The starting design is a 78-residue minibinder modelled against an HTH myb-type domain-containing protein from Rhizophagus, possibly just one domain of it. All structures and changes in binding here come from computation, not experiment.

Target sequence: MKKIERRNNINKTINSDDKKIIINYMKEWNKRGKNPKNPFVQLSKQLKNRYEPKAICNYWWNMLDPHLDHEPFTRDEKEYIYKWVENHQKSNGGNIQWKFLQPEIEKEFGKFRSLNGLKNIWNVKKRQLERTIKDEESKN

Starting design: GLKELVYKAMEILFPNADDMESYEIVQLIRKLYLSKDRKEQIKILIEILKDDLESFKDNPEVKKKVEELAKQAEKLLQ

The two are predicted to dock like this:
């Protein structure tokens, strides 16, 4: 079993110059028609391997992408997430493939939400449900 | 329906996708959903499937699955 690697290390260690490099590269990458297909390998090289390509990808995808909508989730969005997760878990043995929800919720609501934001909405709901179950058990 | 074909296509094209491949999946599906016309969405899916056929020339089992999905998508156009 491999150890769980790297969580949020780039978020804690990245300086402003490196952020500018990432933002500028991704902006130009979009203008070029998204070529090369994997921009994060080239970005890691330009940053002299201070960060793994995977870490840069996750940081861009959850924090830096200017298309991200950072406003609070609406009630309608939350209800969509709850229904989607419940249906997806039935079809996929409990594993949640968040990458499929992200573009679907954007199609429905016109907002590109971060992957971590979607996960957090579900995690909050799970904690709420767990509290409700414990309260019901206490009454019995 | 189209959503089920999209999911199947991404799982075949990117088996056990890592985070960078997952980002690519998201960008492909977003490209598909830019059009609101269902027929155009199906045409884009077919293009995605056919663009990758040459990359599977050394894996005939995957190539066959991709060709089968493209045929299923073509049936949805009709």
């Amino acid at each position: 079993m491999k150890k769980i690697e790297r969580r949020n290390n780039i978020n804690k260690t990245i300086n402003s110059d490196d952020k500018k490099i990432i933002i500028n590269y991704m902006k130009e990458w979009n203008k070029r028609g998204k070529n090369p297909k994997n921009p994060f390998v080239q970005l890691s090289k330009q940053l002299k391997n201070r960060y793994e390509p995977k870490a840069i990808c996750n940081y861009w995808w959850n924090m830096l992408d200017p298309h991200l909508d950072h406003e609070p989730f609406t009630r309608d969005e939350k209800e969509y997430i709850y229904k989607w997760v419940e249906n997806h878990q039935k079809s996929n043995g409990g594993n949640i493939q968040w990458k499929f929800l992200q573009p679907e919720i954007e199609k429905e609501f016109g907002k590109f939400r971060s992957l971590n934001g979607l996960k957090n909405i579900w995690n909050v709901k799970k904690r709420q449900l767990e509290r409700t179950i414990k309260d019901e058990e206490s009454k019995n | 329906g189209l959503k089920e074909l999209v999911y199947k296509a991404m799982e075949i094209l990117f088996p056990n996708a890592d985070d960078m491949e997952s980002y690519e999946i998201v960008q492909l599906i977003r490209k598909l959903y830019l059009s609101k016309d269902r027929k155009e969405q199906i045409k884009i899916l077919i293009e995605i499937l056919k663009d990758d056929l040459e990359s599977f020339k050394d894996n005939p089992e995957v190539k066959k699955k991709v060709e089968e999905l493209a045929k299923q998508a073509e049936k949805l156009l009709q």

The binder's second helix makes most of the contact. Its M20 and Y23 sit near target F40, C57 and W60, while V26, I29, R30 and Y33 run past target P103. The first helix adds K3, Y7 and M10, beside target F100 and E104. Mutations always refer to the binder, and each round starts from the best design so far.

## Round 1

What does M10D/M20F/Y23V do? M10 rests on target F100, and M20 on target P53, K54 and C57. Y23 lies against target F40, C57, W60 and W61, hydrogen-bonding to W60.

Result: Predicted binding is far weaker, and the binder has no reliable placement. Lost nonpolar packing is a plausible cause, but no single mutation can be blamed.

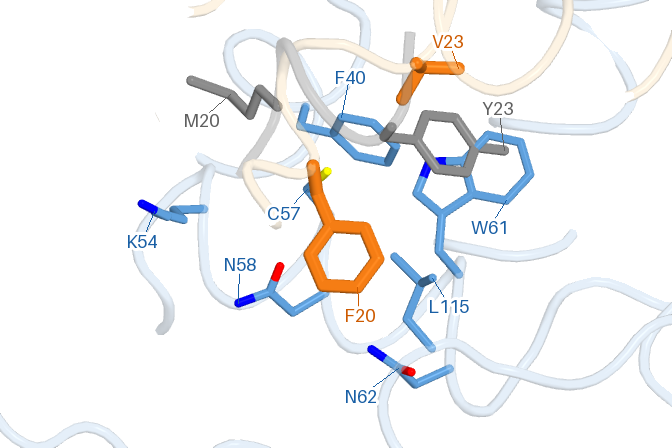
M20F and Y23V with target F40, C57 and W61; old side chains are gray, new ones orange and target residues blue. Only one of the repeated predictions is pictured each time, with dashes for its possible hydrogen bonds; only those that persist from model to model count as bonds in the text.

## Round 2

How does Y23F/R30L/Y33E fare? Y23 hydrogen-bonds to target W60, R30 forms a salt bridge with target E106, and Y33 covers target P103, E104 and K107.

Result: This is a much poorer predicted binder, with an uncertain position on the target. It gives up the groups that make the hydrogen bond and salt bridge, along with an aromatic ring, and any of these could matter.

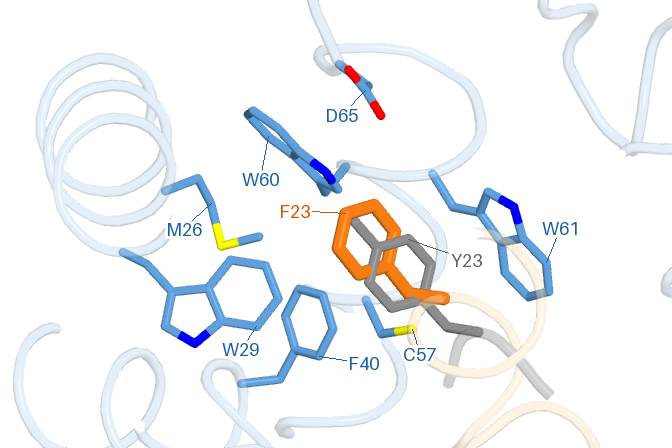
Y23F, laid onto the earlier design's pose, with target F40, W60 and W61.

## Round 3

What happens with E24I? The glutamate, on the second helix, only grazes target K37.

Result: The modelled interface improves, and E24I is carried forward. Isoleucine lies against target K37 and N38. Binder Y23 also reaches target W29, and binder D52 pairs with target K37, though binder Y7 and D19 lose some packing. Replacing a poorly engaged charge may let this edge settle closer.

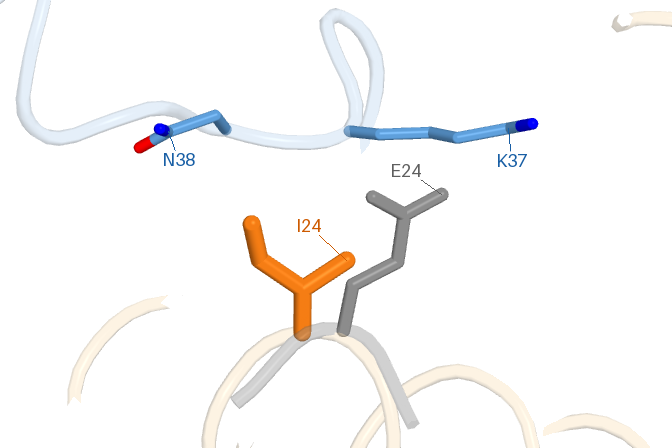
E24I beside target K37 and N38.

## Round 4

What is the effect of V26Q? This valine, midway along the second helix, nestles among target W61, K99, Q102 and P103.

Result: The mutation is expected to hurt badly. Glutamine hydrogen-bonds to target Q102 and E106 and touches F112, but leaves W61 and P103. The new bonds probably cannot repay the lost hydrophobic contact.

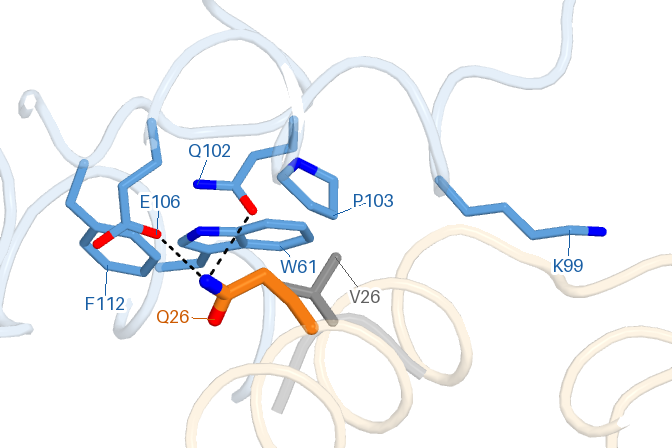
V26Q among target W61, Q102, P103 and E106.

## Round 5

And V26Y, at the same site between target W61, K99, Q102 and P103?

Result: Predicted binding is about the same, so valine stays. Tyrosine keeps target W61, Q102 and P103 and adds F112. Compared with glutamine, this suggests that covering W61 and P103 matters more than side-chain size.

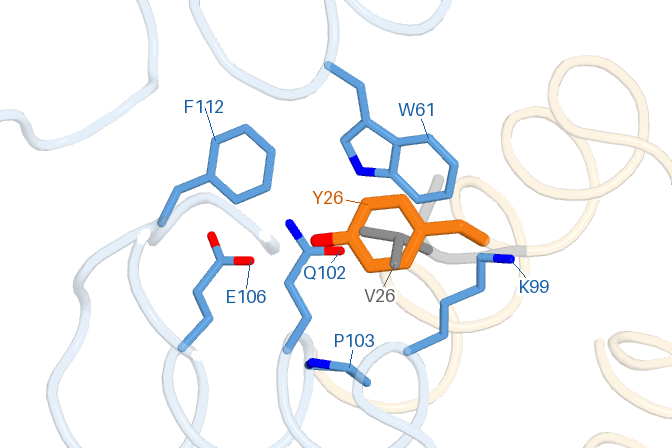
V26Y among target W61, P103 and F112.

## Round 6

What comes of A17G/Q27F/R30V? A17, in a loop, touches target K99. Q27 lies on target W29 and hydrogen-bonds to K34. R30 pairs with target E106 and touches F112, but sits near the positive K34.

Result: The modelled interface deteriorates sharply, leaving no trustworthy binding arrangement. Lost polar partners or a more flexible loop could be responsible.

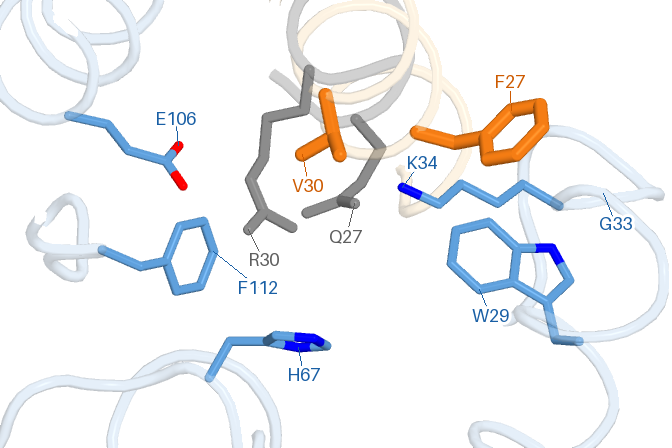
R30V and Q27F, laid onto the earlier design's pose, with target W29, K34, E106 and F112.

## Round 7

What does M20T change? Near the start of the second helix, the methionine touches target F40, P53, K54 and C57.

Result: Predicted binding hardly moves, and M20 is kept. Threonine holds the same neighbours and adds a hydrogen bond to target N38, so a long side chain seems unnecessary here.

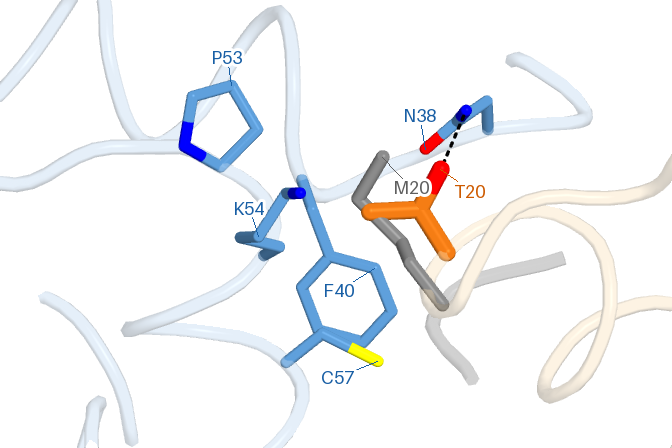
M20T with target N38, F40, P53, K54 and C57.

## Round 8

How does M20D/Y23I/I29F turn out? M20 lies by target F40 and C57, and I29 on target F100 and P103. Y23 now touches target M26, W29, F40, C57, W60 and W61, hydrogen-bonding to W60 and D65.

Result: The variant is a far poorer predicted binder, and its docking is unresolved. Isoleucine probably cannot fill the tyrosine's aromatic pocket, though the other mutations may contribute.

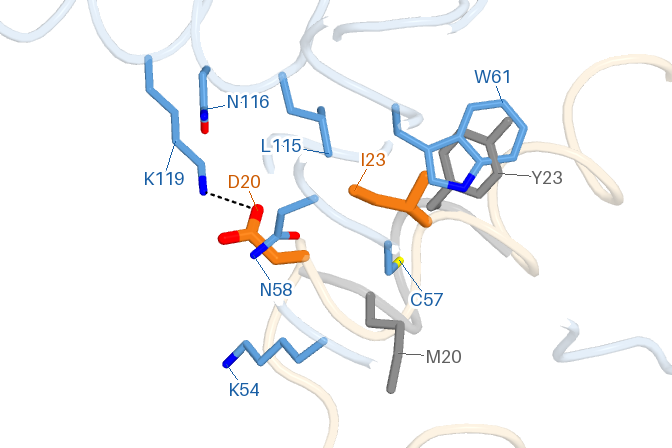
Y23I and M20D with target K54, C57, N58 and W61.

## Round 9

What follows from Y7F? This first-helix tyrosine leans on target F100 and hydrogen-bonds to target E104.

Result: Predicted binding is weaker, so Y7 remains. Phenylalanine still meets F100 but cannot make the hydrogen bond, which points to the hydroxyl as a useful part of the residue.

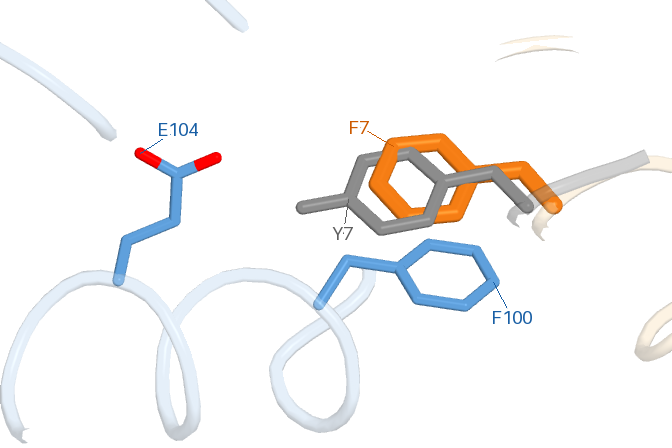
Y7F beside target F100 and E104.

## Round 10

What does K3R/F14M/I24F bring? K3 forms a salt bridge with target E104, F14 has no consistent target contact, and I24 touches target K37 and N38.

Result: This is a better predicted binder, and all three mutations are carried forward. R3 loses the salt bridge, M14 reaches target F100, and F24 spreads over target W29, N38, P39 and F40. Binder D19 gains a salt bridge to target K99, and binder S22 a hydrogen bond to it. Either the added packing or these polar links could explain the gain.

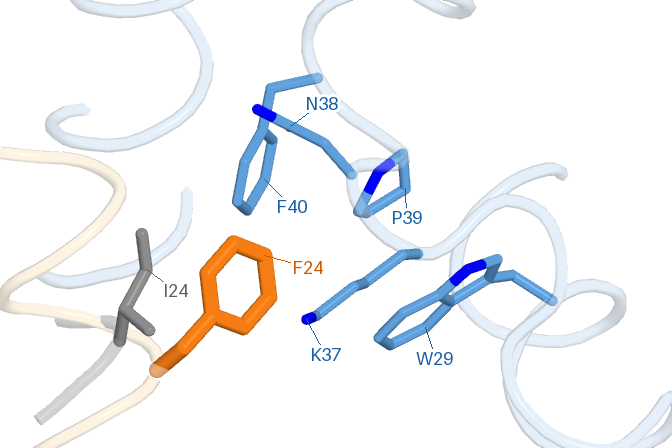
I24F with target W29, K37, N38, P39 and F40.

## Round 11

What about E21Q, at a second-helix position with no lasting target contact?

Result: The modelled interface is essentially unchanged, and E21 stays. Glutamine finds no partner either, so this charge appears to matter little.

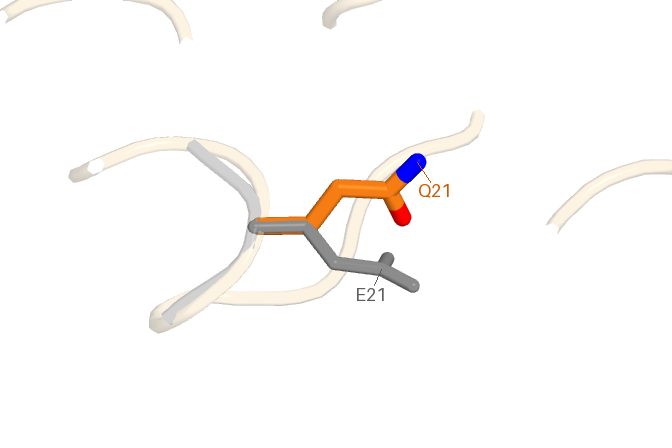
E21Q, with no target residue close enough to be drawn.

## Round 12

What happens with Y7F/M20T/V26R? Y7 touches target F100 and hydrogen-bonds to E104, M20 lies by target F40 and C57, and V26 sits against target W61 and P103.

Result: Together they are expected to hurt greatly, and no dependable pose emerges. Earlier, M20T alone was neutral and Y7F was unfavorable. A charge at the hydrophobic position 26 is a likely further cost, though it is not tested alone.

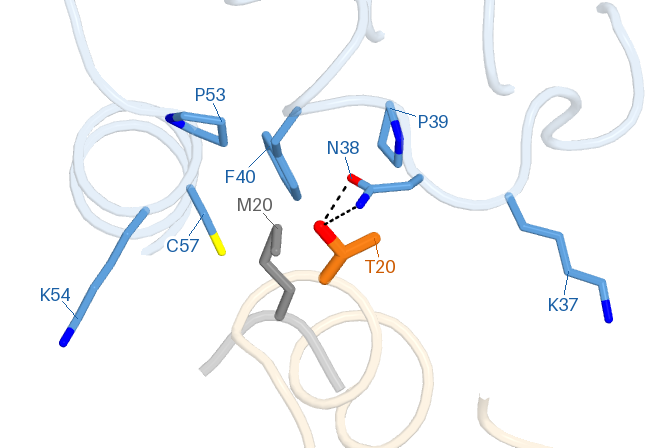
M20T with target F40, P53, K54 and C57.

## Round 13

How does M10E fare? This first-helix methionine rests on target F100.

Result: The variant is a poorer predicted binder. Glutamate still touches F100 but brings a negative charge near target E104, and binder Y7 and E11 slip off F100. Repulsion may be unsettling the first helix.

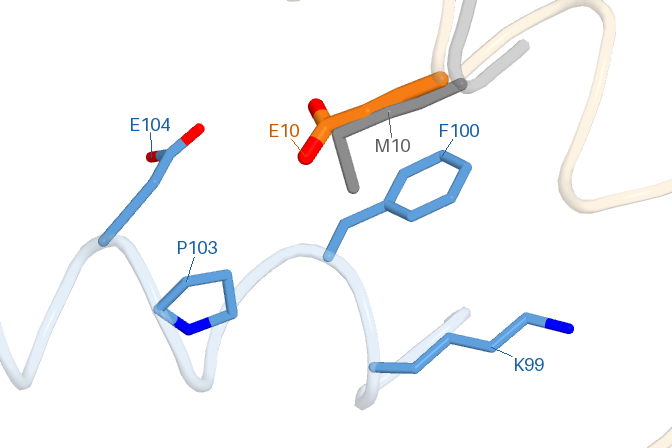
M10E near target F100 and E104.

## Round 14

What does S22E do? The serine sits against target W61 and K99, hydrogen-bonding to the lysine.

Result: Predicted binding is much weaker. Glutamate forms a salt bridge with K99 but leaves W61. Binder D19 loses its links to target N58 and K99, and binder Y23 shifts toward target N62 and L115. The larger, charged side chain seems to displace a better arrangement.

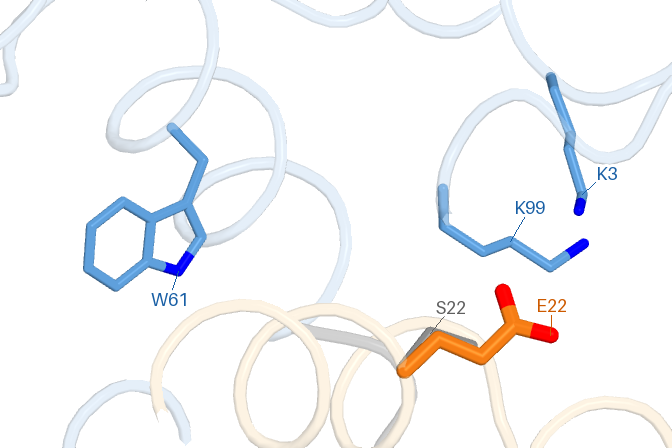
S22E with target W61 and K99.

## Round 15

What is the effect of F24G? The ring covers target W29, N38, P39 and F40.

Result: Predicted binding stays about level, and F24 is retained. Glycine makes no lasting contact, while binder R3 pairs with target E104 and binder M20 reaches target N38. Such shifts may compensate, but the ring looks dispensable, so it cannot simply be credited with the gain in round 10.

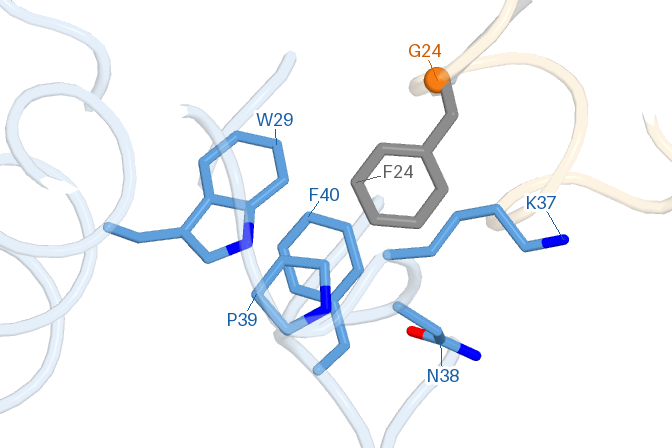
F24G beside target W29, N38, P39 and F40.

## Round 16

What comes of Y7F/D19S/Y33R? Y7 hydrogen-bonds to target E104. D19 pairs with target K54 and K99 and hydrogen-bonds to N58. Y33 lies across target P103, E104 and K107.

Result: The modelled interface deteriorates severely. F7 loses steady contact and S19 only brushes the target, although R33 gains a salt bridge to E104. Anchors at both ends of the second helix are altered, and their separate costs are unclear.

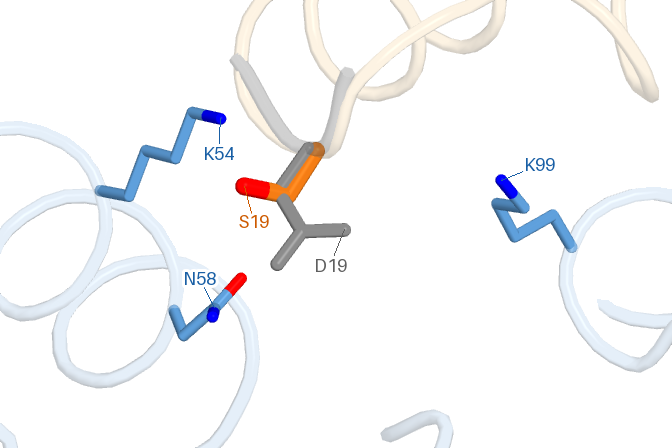
D19S with target K54, N58 and K99.

## Round 17

And Y33R alone, replacing the ring that lies over target P103, E104 and K107?

Result: It is a much poorer predicted binder. Arginine pairs with E104 and touches K107 but leaves P103, and binder Y7 comes off target F100. A salt bridge appears to be a poor substitute for the flat ring. This mutation could account for much of the previous round's loss.

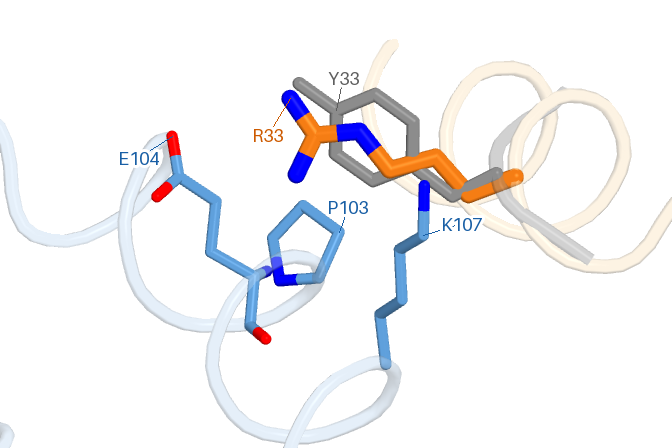
Y33R with target P103, E104 and K107.

## Round 18

How does Y7T/R30W/Y33Q turn out? Y7 meets target F100 and E104, R30 touches target P103 and F112 and pairs with E106, and Y33 covers target P103, E104 and K107.

Result: Predicted binding is far weaker. T7 loses its hold, and W30 lies on target H67, E106 and F112 without a salt bridge. Q33 makes only a hydrogen bond to the backbone of P103. Losing both tyrosines fits the earlier single mutations, leaving the role of W30 uncertain.

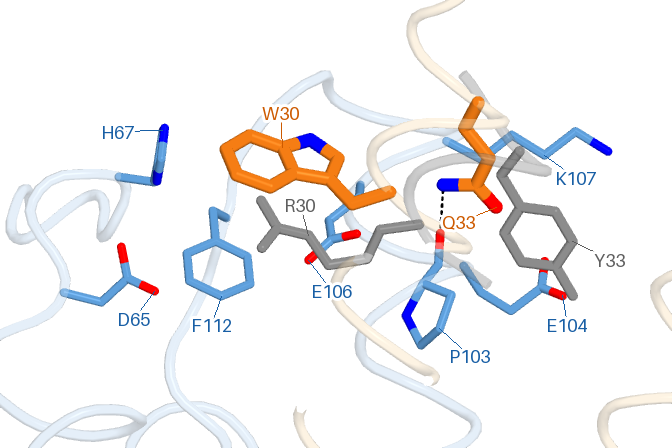
R30W and Y33Q with target H67, P103, E106 and F112.

## Round 19

What does M10E/M20F/Y33F change? M10 touches target F100, M20 touches target F40, P53, K54 and C57, and Y33 spans target P103, E104 and K107.

Result: The combination is expected to hurt considerably. E10 stays on F100 and F33 keeps the tyrosine's neighbours, but F20 swings toward target K37, N38 and P39, away from P53, K54 and C57. M10E is already unfavorable alone, and a poor fit at position 20 may add to it.

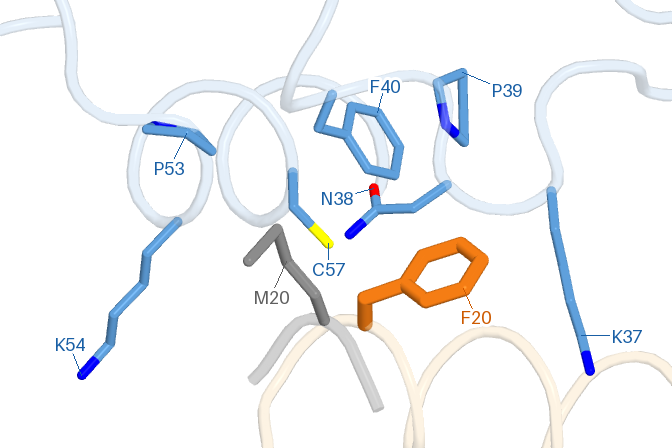
M20F with target K37, N38, P39, F40, P53 and C57.

## The final design

The best design overall comes from round 10 and differs from the start by K3R/F14M/E24F. It is a far better predicted binder than the starting design, with a confidently modelled interface.

Final design: GLRELVYKAMEILMPNADDMESYFIVQLIRKLYLSKDRKEQIKILIEILKDDLESFKDNPEVKKKVEELAKQAEKLLQ

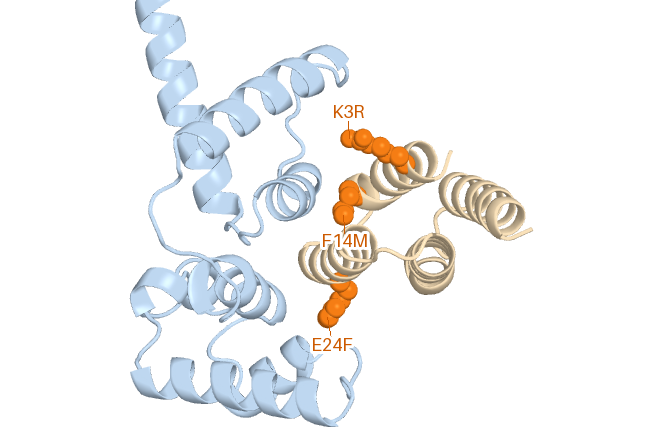
The whole final complex, with the target pale blue, the binder pale orange and side chains that differ from the start as orange spheres.

## What this target wants

The predictions favor a helix that lays nonpolar side chains across target W61 and P103. Binder position 26 suits valine or tyrosine, and position 33 favors tyrosine over arginine. Y23 fills the aromatic pocket by target F40, W60 and W61, and R30 pairs with target E106. Every variant changing either is a much poorer predicted binder, though neither is changed alone.

On the first helix, the predictions favor Y7, with its hydroxyl toward target E104, and methionine rather than an acid at position 10, against target F100. Near target K99, they favor a small serine at binder position 22, alongside D19 and its modelled salt bridges.

There is more freedom elsewhere. Binder position 20 accepts threonine and 21 accepts glutamine. At 24, isoleucine is predicted to do better than glutamate, yet glycine roughly matches phenylalanine.

The main thing to avoid is trading a snug contact for a new polar bond. V26Q, S22E and Y33R each gain a hydrogen bond or salt bridge, and each leaves predicted binding far weaker.